Q: The target is parafibromin, with this sequence: MAISDWCLLFLVNTTAFVLSLANSSRTPIIIIPAATTSLITMLNAKDLLQDLKFITSEDKKKQGIQRDNEVLLQRRKDQVQPGGATISVTVPYRVIDQPLKLAPQDWDRVVAVFVQGPAWQFKGWPWLLPDGSPVDIFAKIRAFHLKYDEARMDPNVQKWDVTVLELSHHKRHLDRPVFLRFWETLDRYMVKHKSHLRF

The starting binder is this nanobody: QVQLQESGGGLVQAGGSLRLSCKASGIILRNYSTTWYRQAPGKERELVALISTRGTTKTVDSVKGRFTISRDNVQNTVYLEMNNLKPEDTAVYYCNAEDIKRGVEYWGQGTQVTVSS

Predicted starting complex, target first:
């Protein structure tokens, strides 16, 4: 038996173990729009959701930042311990913009979606109704929409069960409360509907 | 001025039935996701049943087939029909309403349900 056969077996087992840890059944998934006109993109999702500050995708491009296929957030949160003490913990979340590449079993880990507005965003998703309505998707996944406060509300966003997060176009000191409200809303939702996931 | 008022609790024998009501003022429950929670002494508050803005319902496995949530939009009231009650159903039952659009929630004061063996 060649030594290479044993190394290949070990490498395959090690790779599967690493992939299992990276794709833990407990790591929640957040889906964002693929559209370049979205206020949240793979270029700035970490700034918005982890660092709680709004930077435009245009500015990220000017800095030479290129997109990855996924972004791993390391969310810092205060966690109340038994006895009332508070500690700071870091909880991972995956951000993706190509949800149709997910394996069927990974959809159980999807906790949030950022809605762009057009119904075609959900083409090919599980739970899409035959008439193209995403109503059942929003029963399974908490939906958010990010817009400037001065922009008109998209008619679909207005009628759908979507939590609207409004940014000031100019007042960047108001960003942090908006993204804190995202996290507070998602935390309550996950307690209600996704208690099988760690967060 | 938003108020959720629970009613219909009380003492009942095992196997009995109760209907809880959550009547709202200051908001229109049709526009809210409404959830019944319960909390037994010394235990964490737990979800029992919910009804979405569109009327889709969910109940937890421990009460499935025994409890039914519904909404009356004319009376602005959400109900929890509880049948075949068991001593382990003894708890304070709370109504919760969430404005999905704004991400804001309201709570009622709770109503006591006691199931004797």

Where do they meet?

A: The target site combines a loop, Trp160 to Val162, with strand residues including Arg142 and Thr163, and a basic helical face bearing Arg181, Arg188, Lys192 and His193. Numbering is sequential along each chain, without an antibody scheme, and every residue mentioned above 117 is the target's. All structures and binding effects here are computed predictions, not laboratory measurements.

Q: The starting nanobody is our incumbent, the best design so far. Is its Leu50Arg, Gly103Pro mutant a stronger or weaker binder?

A: Far weaker, by prediction. Leu50 in CDR2 rests against target His193, and the Gly103 backbone in CDR3 hydrogen-bonds to Arg188. The mutant cannot be placed reliably. Arginine may be repelled by the basic helix, and proline may distort the loop, but their effects cannot be separated.

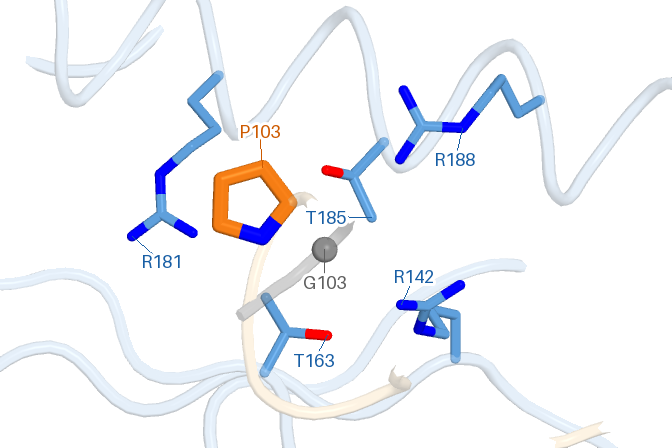
Gly103Pro is overlaid on the earlier pose, old residue gray and new orange, with target residues including Thr185 and Arg188 in blue. Throughout, dashed lines are the polar contacts of just the one model drawn; the text goes by what most predictions agree on, which may be fewer bonds.

Q: Would Lys101Tyr make it bind any differently?

A: Yes, predicted binding is far weaker. Lys101 in CDR3 hydrogen-bonds to the target backbone at Val157, Gln158, Trp160, Val162 and Val164. With tyrosine, no dependable pose emerges. A bulky ring probably cannot replace a slender side chain whose charged tip satisfies several carbonyls.

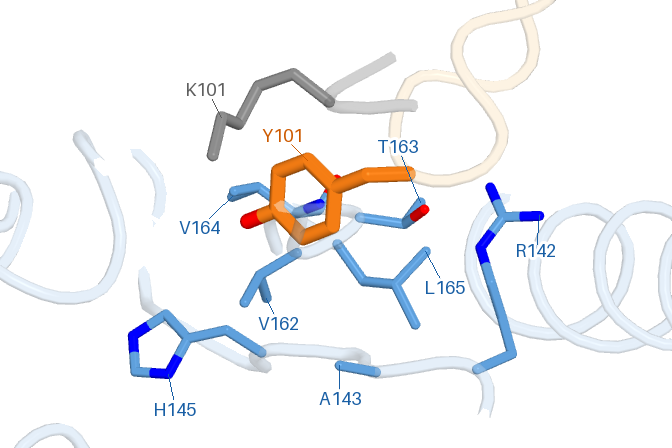
Lys101Tyr is overlaid on the earlier pose near target Val162, Thr163 and Val164.

Q: Might Asn31Phe, Thr53Asn and Val104Thr together bind more poorly?

A: No, this mutant should bind better, and becomes the incumbent. Position 31 still has no stable contact, Asn53 keeps threonine's hydrogen bond to target Asp161, and Thr104 grazes Arg181 as well as Arg188. Elsewhere, binder Leu50 and Lys58 gain contacts with Lys192, and Gly103 with Thr185. No single mutation can take the credit.

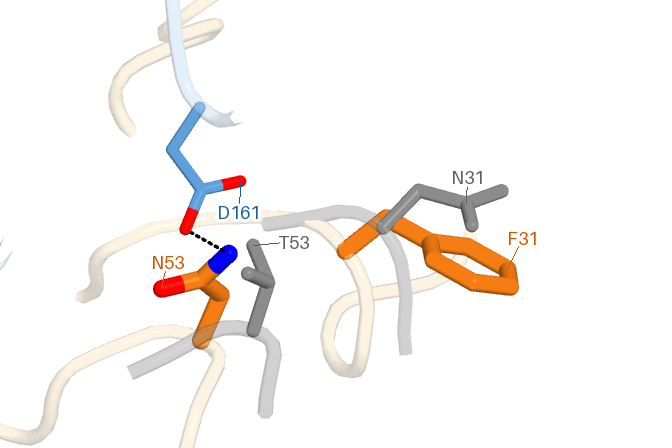
Thr53Asn and Asn31Phe are shown with target Asp161.

Q: Imagine the incumbent with only Arg54Ser added. How does affinity compare?

A: Predicted affinity is lower. Arg54 in CDR2 lies against target Val135 and forms a salt bridge with Asp161. Serine, short and neutral, keeps neither contact, and binder Leu50 also loses its packing against the helix.

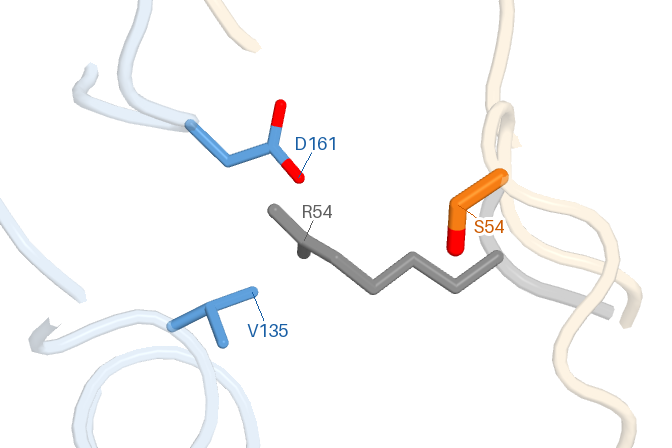
Arg54Ser is shown with target Val135 and Asp161.

Q: Is the binder worse after Ser33Glu?

A: No, it is predicted to bind far better, making this the incumbent. Ser33 in CDR1 only brushes target Lys192. Glutamate forms a salt bridge with it and a hydrogen bond to His193, so added reach and negative charge appear to suit this helix. Binder Ile100 also gains contacts with Arg142, though Lys101 loses some of its own.

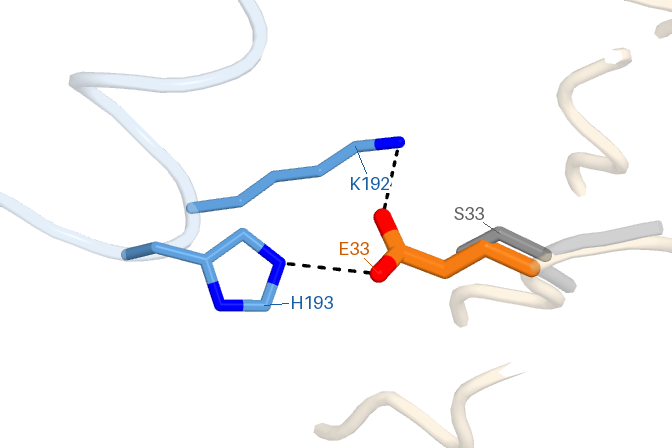
Ser33Glu is shown with target Lys192 and His193.

Q: Do Ile28Arg, Tyr32Gln and Glu105Asp make a stronger binder or a weaker one?

A: Neither; predicted binding is equivalent, so the incumbent stays. Positions 28 and 32 make no lasting contact before or after. Aspartate at 105, though shorter, preserves the packing and salt bridge with target Arg188.

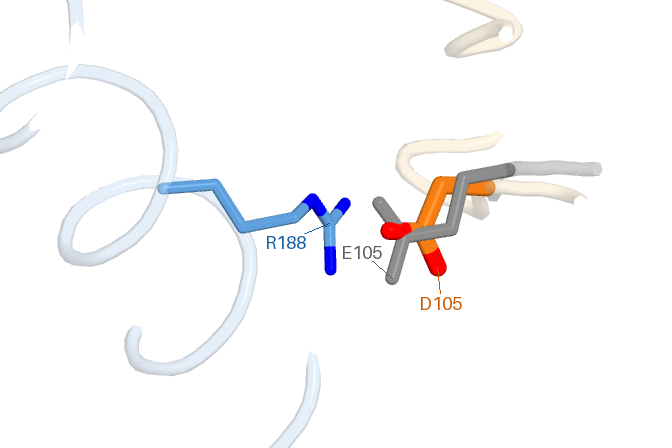
Glu105Asp is shown with target Arg188.

Q: Would Arg30Ile change binding?

A: Essentially no change is expected, and it is not kept. Neither side chain steadily engages the target from this CDR1 position, which may explain the tolerance.

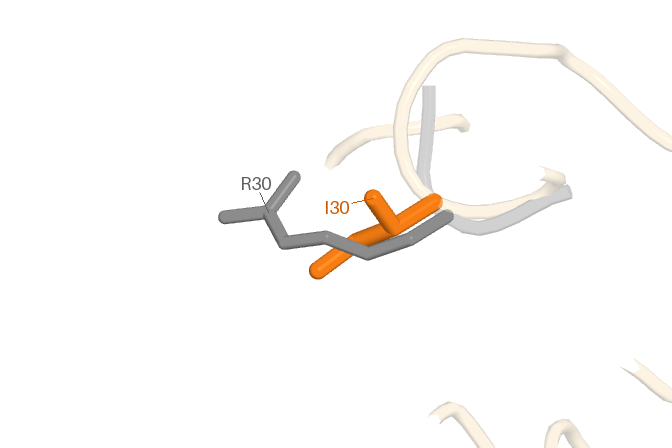
Arg30Ile is shown with no target residue close enough to draw.

Q: Might Leu29Phe with Glu105Asp bind more poorly?

A: No, better binding is predicted, and both join the incumbent. Position 29 stays off the interface, and Asp105 retains the bridge to target Arg188. Binder Arg30 now hydrogen-bonds to the Lys159 backbone, and Lys101 regains its bond to Val162. Phe29 might reshape CDR1, but neither mutation appears alone.

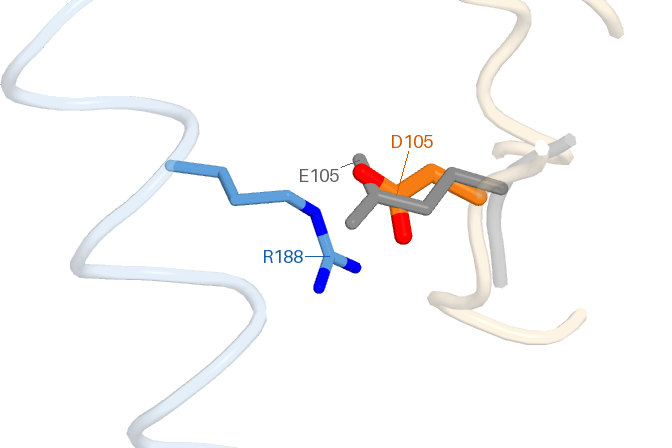
Glu105Asp is shown beside target Arg188.

Q: Suppose only Ile100His is added. How does affinity compare?

A: It is predicted to fall. Both residues make backbone hydrogen bonds to target Arg142 and Thr163 and lean on Asp161. Histidine adds a hydrogen bond to Asp161, but binder Arg54 trades its bridge there for one with Asp136, and Arg30 releases Lys159. The new bond may cost more than it brings.

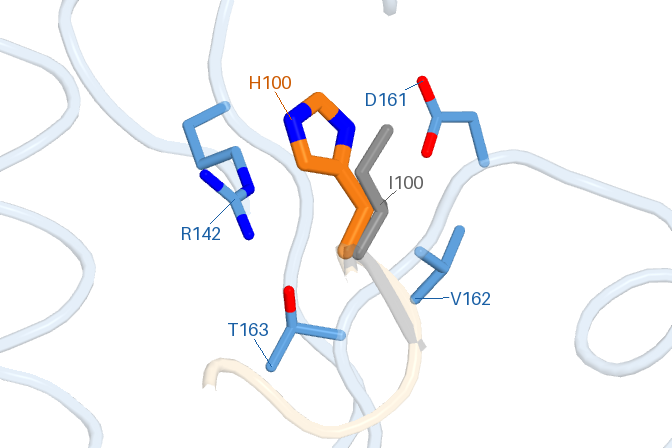
Ile100His is shown with target Arg142, Asp161 and Thr163.

Q: Is the binder worse after Asp99Tyr?

A: Yes, modelled binding is worse. Asp99 just grazes target Arg142, while tyrosine finds no stable partner, and the Arg30 bond to Lys159 and Lys101 bond to Val162 disappear. Aspartate may support CDR3's shape or complement the nearby positive charge.

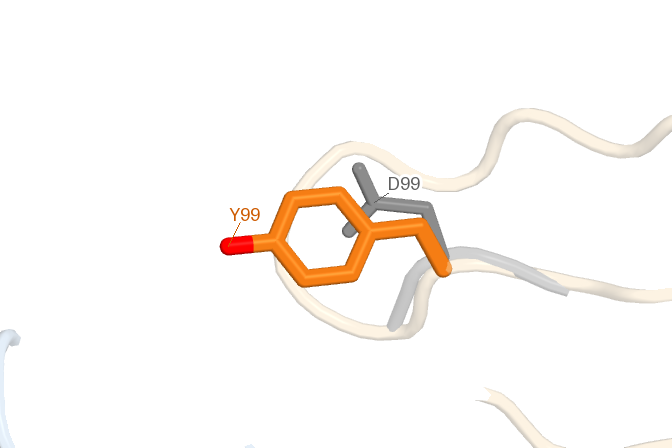
Asp99Tyr is shown with no target residue near enough to draw.

Q: Which describes the Arg30Leu, Glu33Phe mutant, stronger or weaker?

A: Far weaker, the prediction says. Leu30 cannot keep the hydrogen bond to target Lys159. Phe33 still touches Lys192 and His193, but without glutamate's salt bridge or hydrogen bond. Packing seems a poor substitute for polar bonds here, although either mutation could contribute.

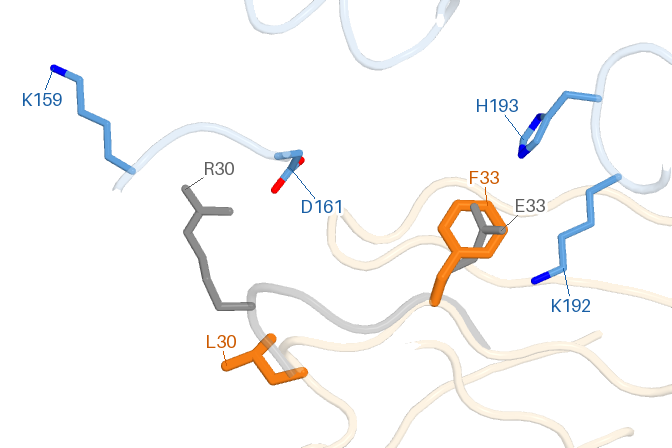
Glu33Phe and Arg30Leu are shown with target Lys159, Asp161, Lys192 and His193.

Q: Would Leu50Glu with Lys101Trp bind any differently?

A: Yes, far more weakly in the prediction, with no trustworthy pose. Leu50 offers target Lys192 and His193 a nonpolar surface that glutamate would make charged, and tryptophan lacks lysine's tip for bonding the target backbone. The Lys101Tyr result suggests that losing lysine could suffice, leaving Glu50's effect unknown.

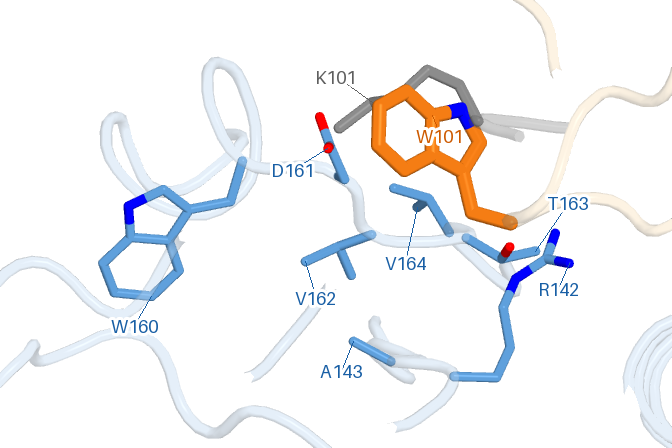
Lys101Trp is overlaid on the earlier pose near target Trp160, Val162 and Val164.

Q: Might Glu33Arg bind more poorly?

A: Yes, far poorer binding is expected. The mutant has no reliable placement, but it swaps the acidic partner of target Lys192 and His193 for a positive charge, plausibly turning attraction into repulsion.

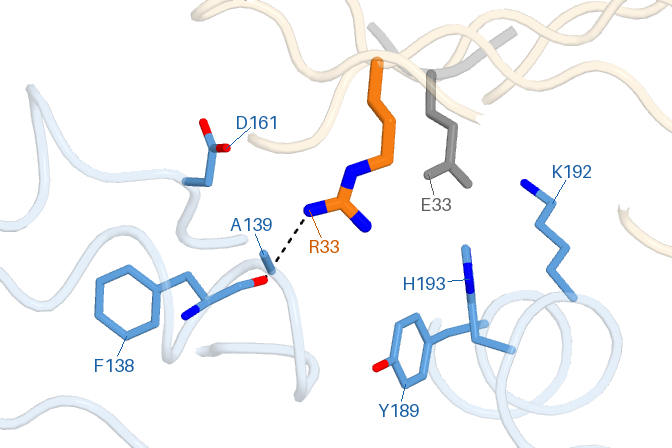
Glu33Arg is shown with target Tyr189, Lys192 and His193.

Q: Picture Asn96Arg as the only difference. Where does affinity go?

A: Far lower, as modelled. Asn96 in CDR3 scarcely reaches target Lys192, whereas arginine brings its positive charge close to Arg188. Repulsion is the likely cause.

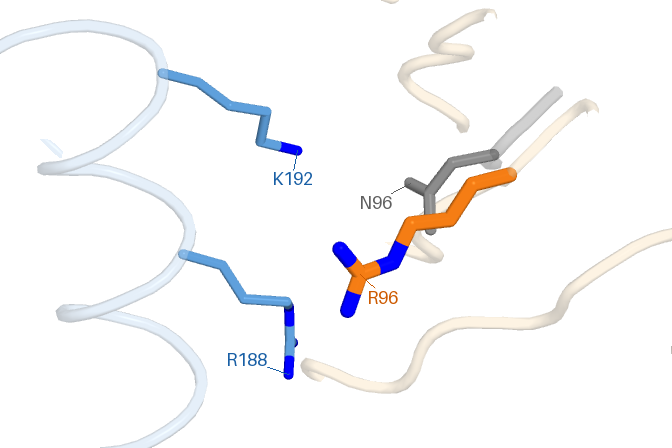
Asn96Arg is shown with target Arg188 and Lys192.

Q: Is the binder worse after Thr104Trp?

A: No, it should bind about the same, and the incumbent stays. Threonine skims target Arg181 and Arg188, while tryptophan settles against Arg181. That extra packing apparently adds little.

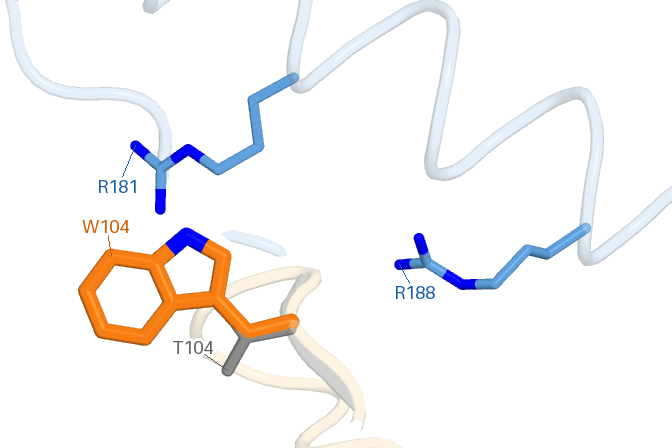
Thr104Trp is shown with target Arg181 and Arg188.

Q: Is the Ile100Val, Arg102Ser mutant stronger or weaker?

A: It is predicted to be weaker. Val100 keeps isoleucine's contacts with target Arg142, Asp161 and Thr163. Arg102 only brushes Thr163 and Arg181, whereas the Ser102 backbone hydrogen-bonds to Arg181, as Thr104 now does. These contacts do not explain the decline.

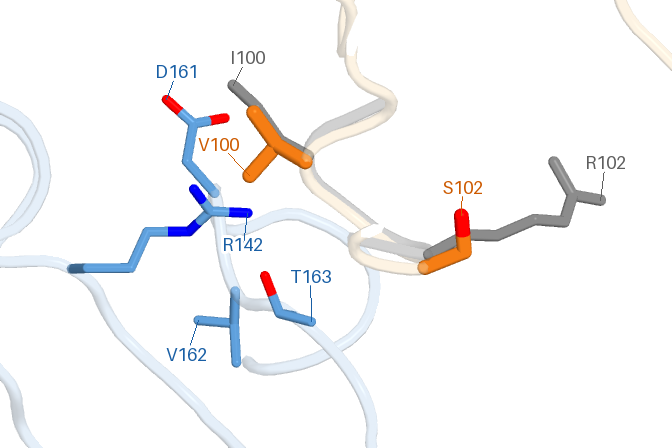
Ile100Val and Arg102Ser are shown with target Arg142, Asp161 and Thr163.

Q: Which design is best overall?

A: The one carrying Leu29Phe, Asn31Phe, Ser33Glu, Thr53Asn, Val104Thr and Glu105Asp. It is predicted to bind far better than the start, with a confidently modelled interface.

Its sequence is: QVQLQESGGGLVQAGGSLRLSCKASGIIFRFYETTWYRQAPGKERELVALISNRGTTKTVDSVKGRFTISRDNVQNTVYLEMNNLKPEDTAVYYCNAEDIKRGTDYWGQGTQVTVSS

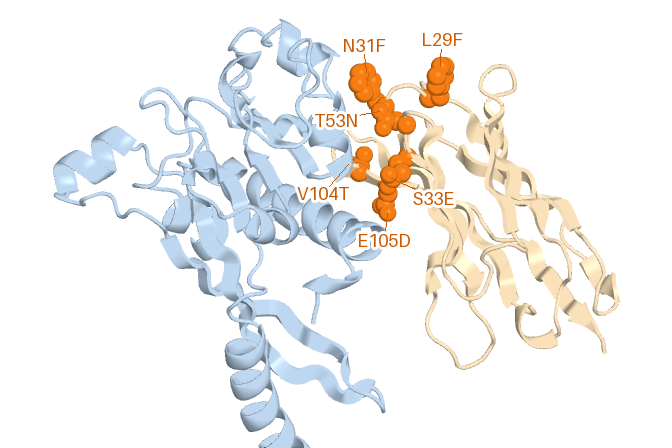
The final complex shows the target in pale blue and the binder in pale orange, with mutated side chains as orange spheres.

Q: What does this target want from a binder?

A: The predictions favor acidic side chains facing its basic residues: binder Glu33 at Lys192 and His193, Glu98 among Arg142, Arg188 and Lys192, and either acid at 105 beside Arg188. Glu33 has the clearest support, while Glu98's role rests on contacts alone.

At the target loop, they favor Lys101 for bonding the backbone and Arg54 for pairing with Asp161. They also favor keeping Asp99 and Ile100, while Leu50 supplies nonpolar packing against the helix. They disfavor arginine at 33 or 96, aromatic rings at 101, and serine at 54.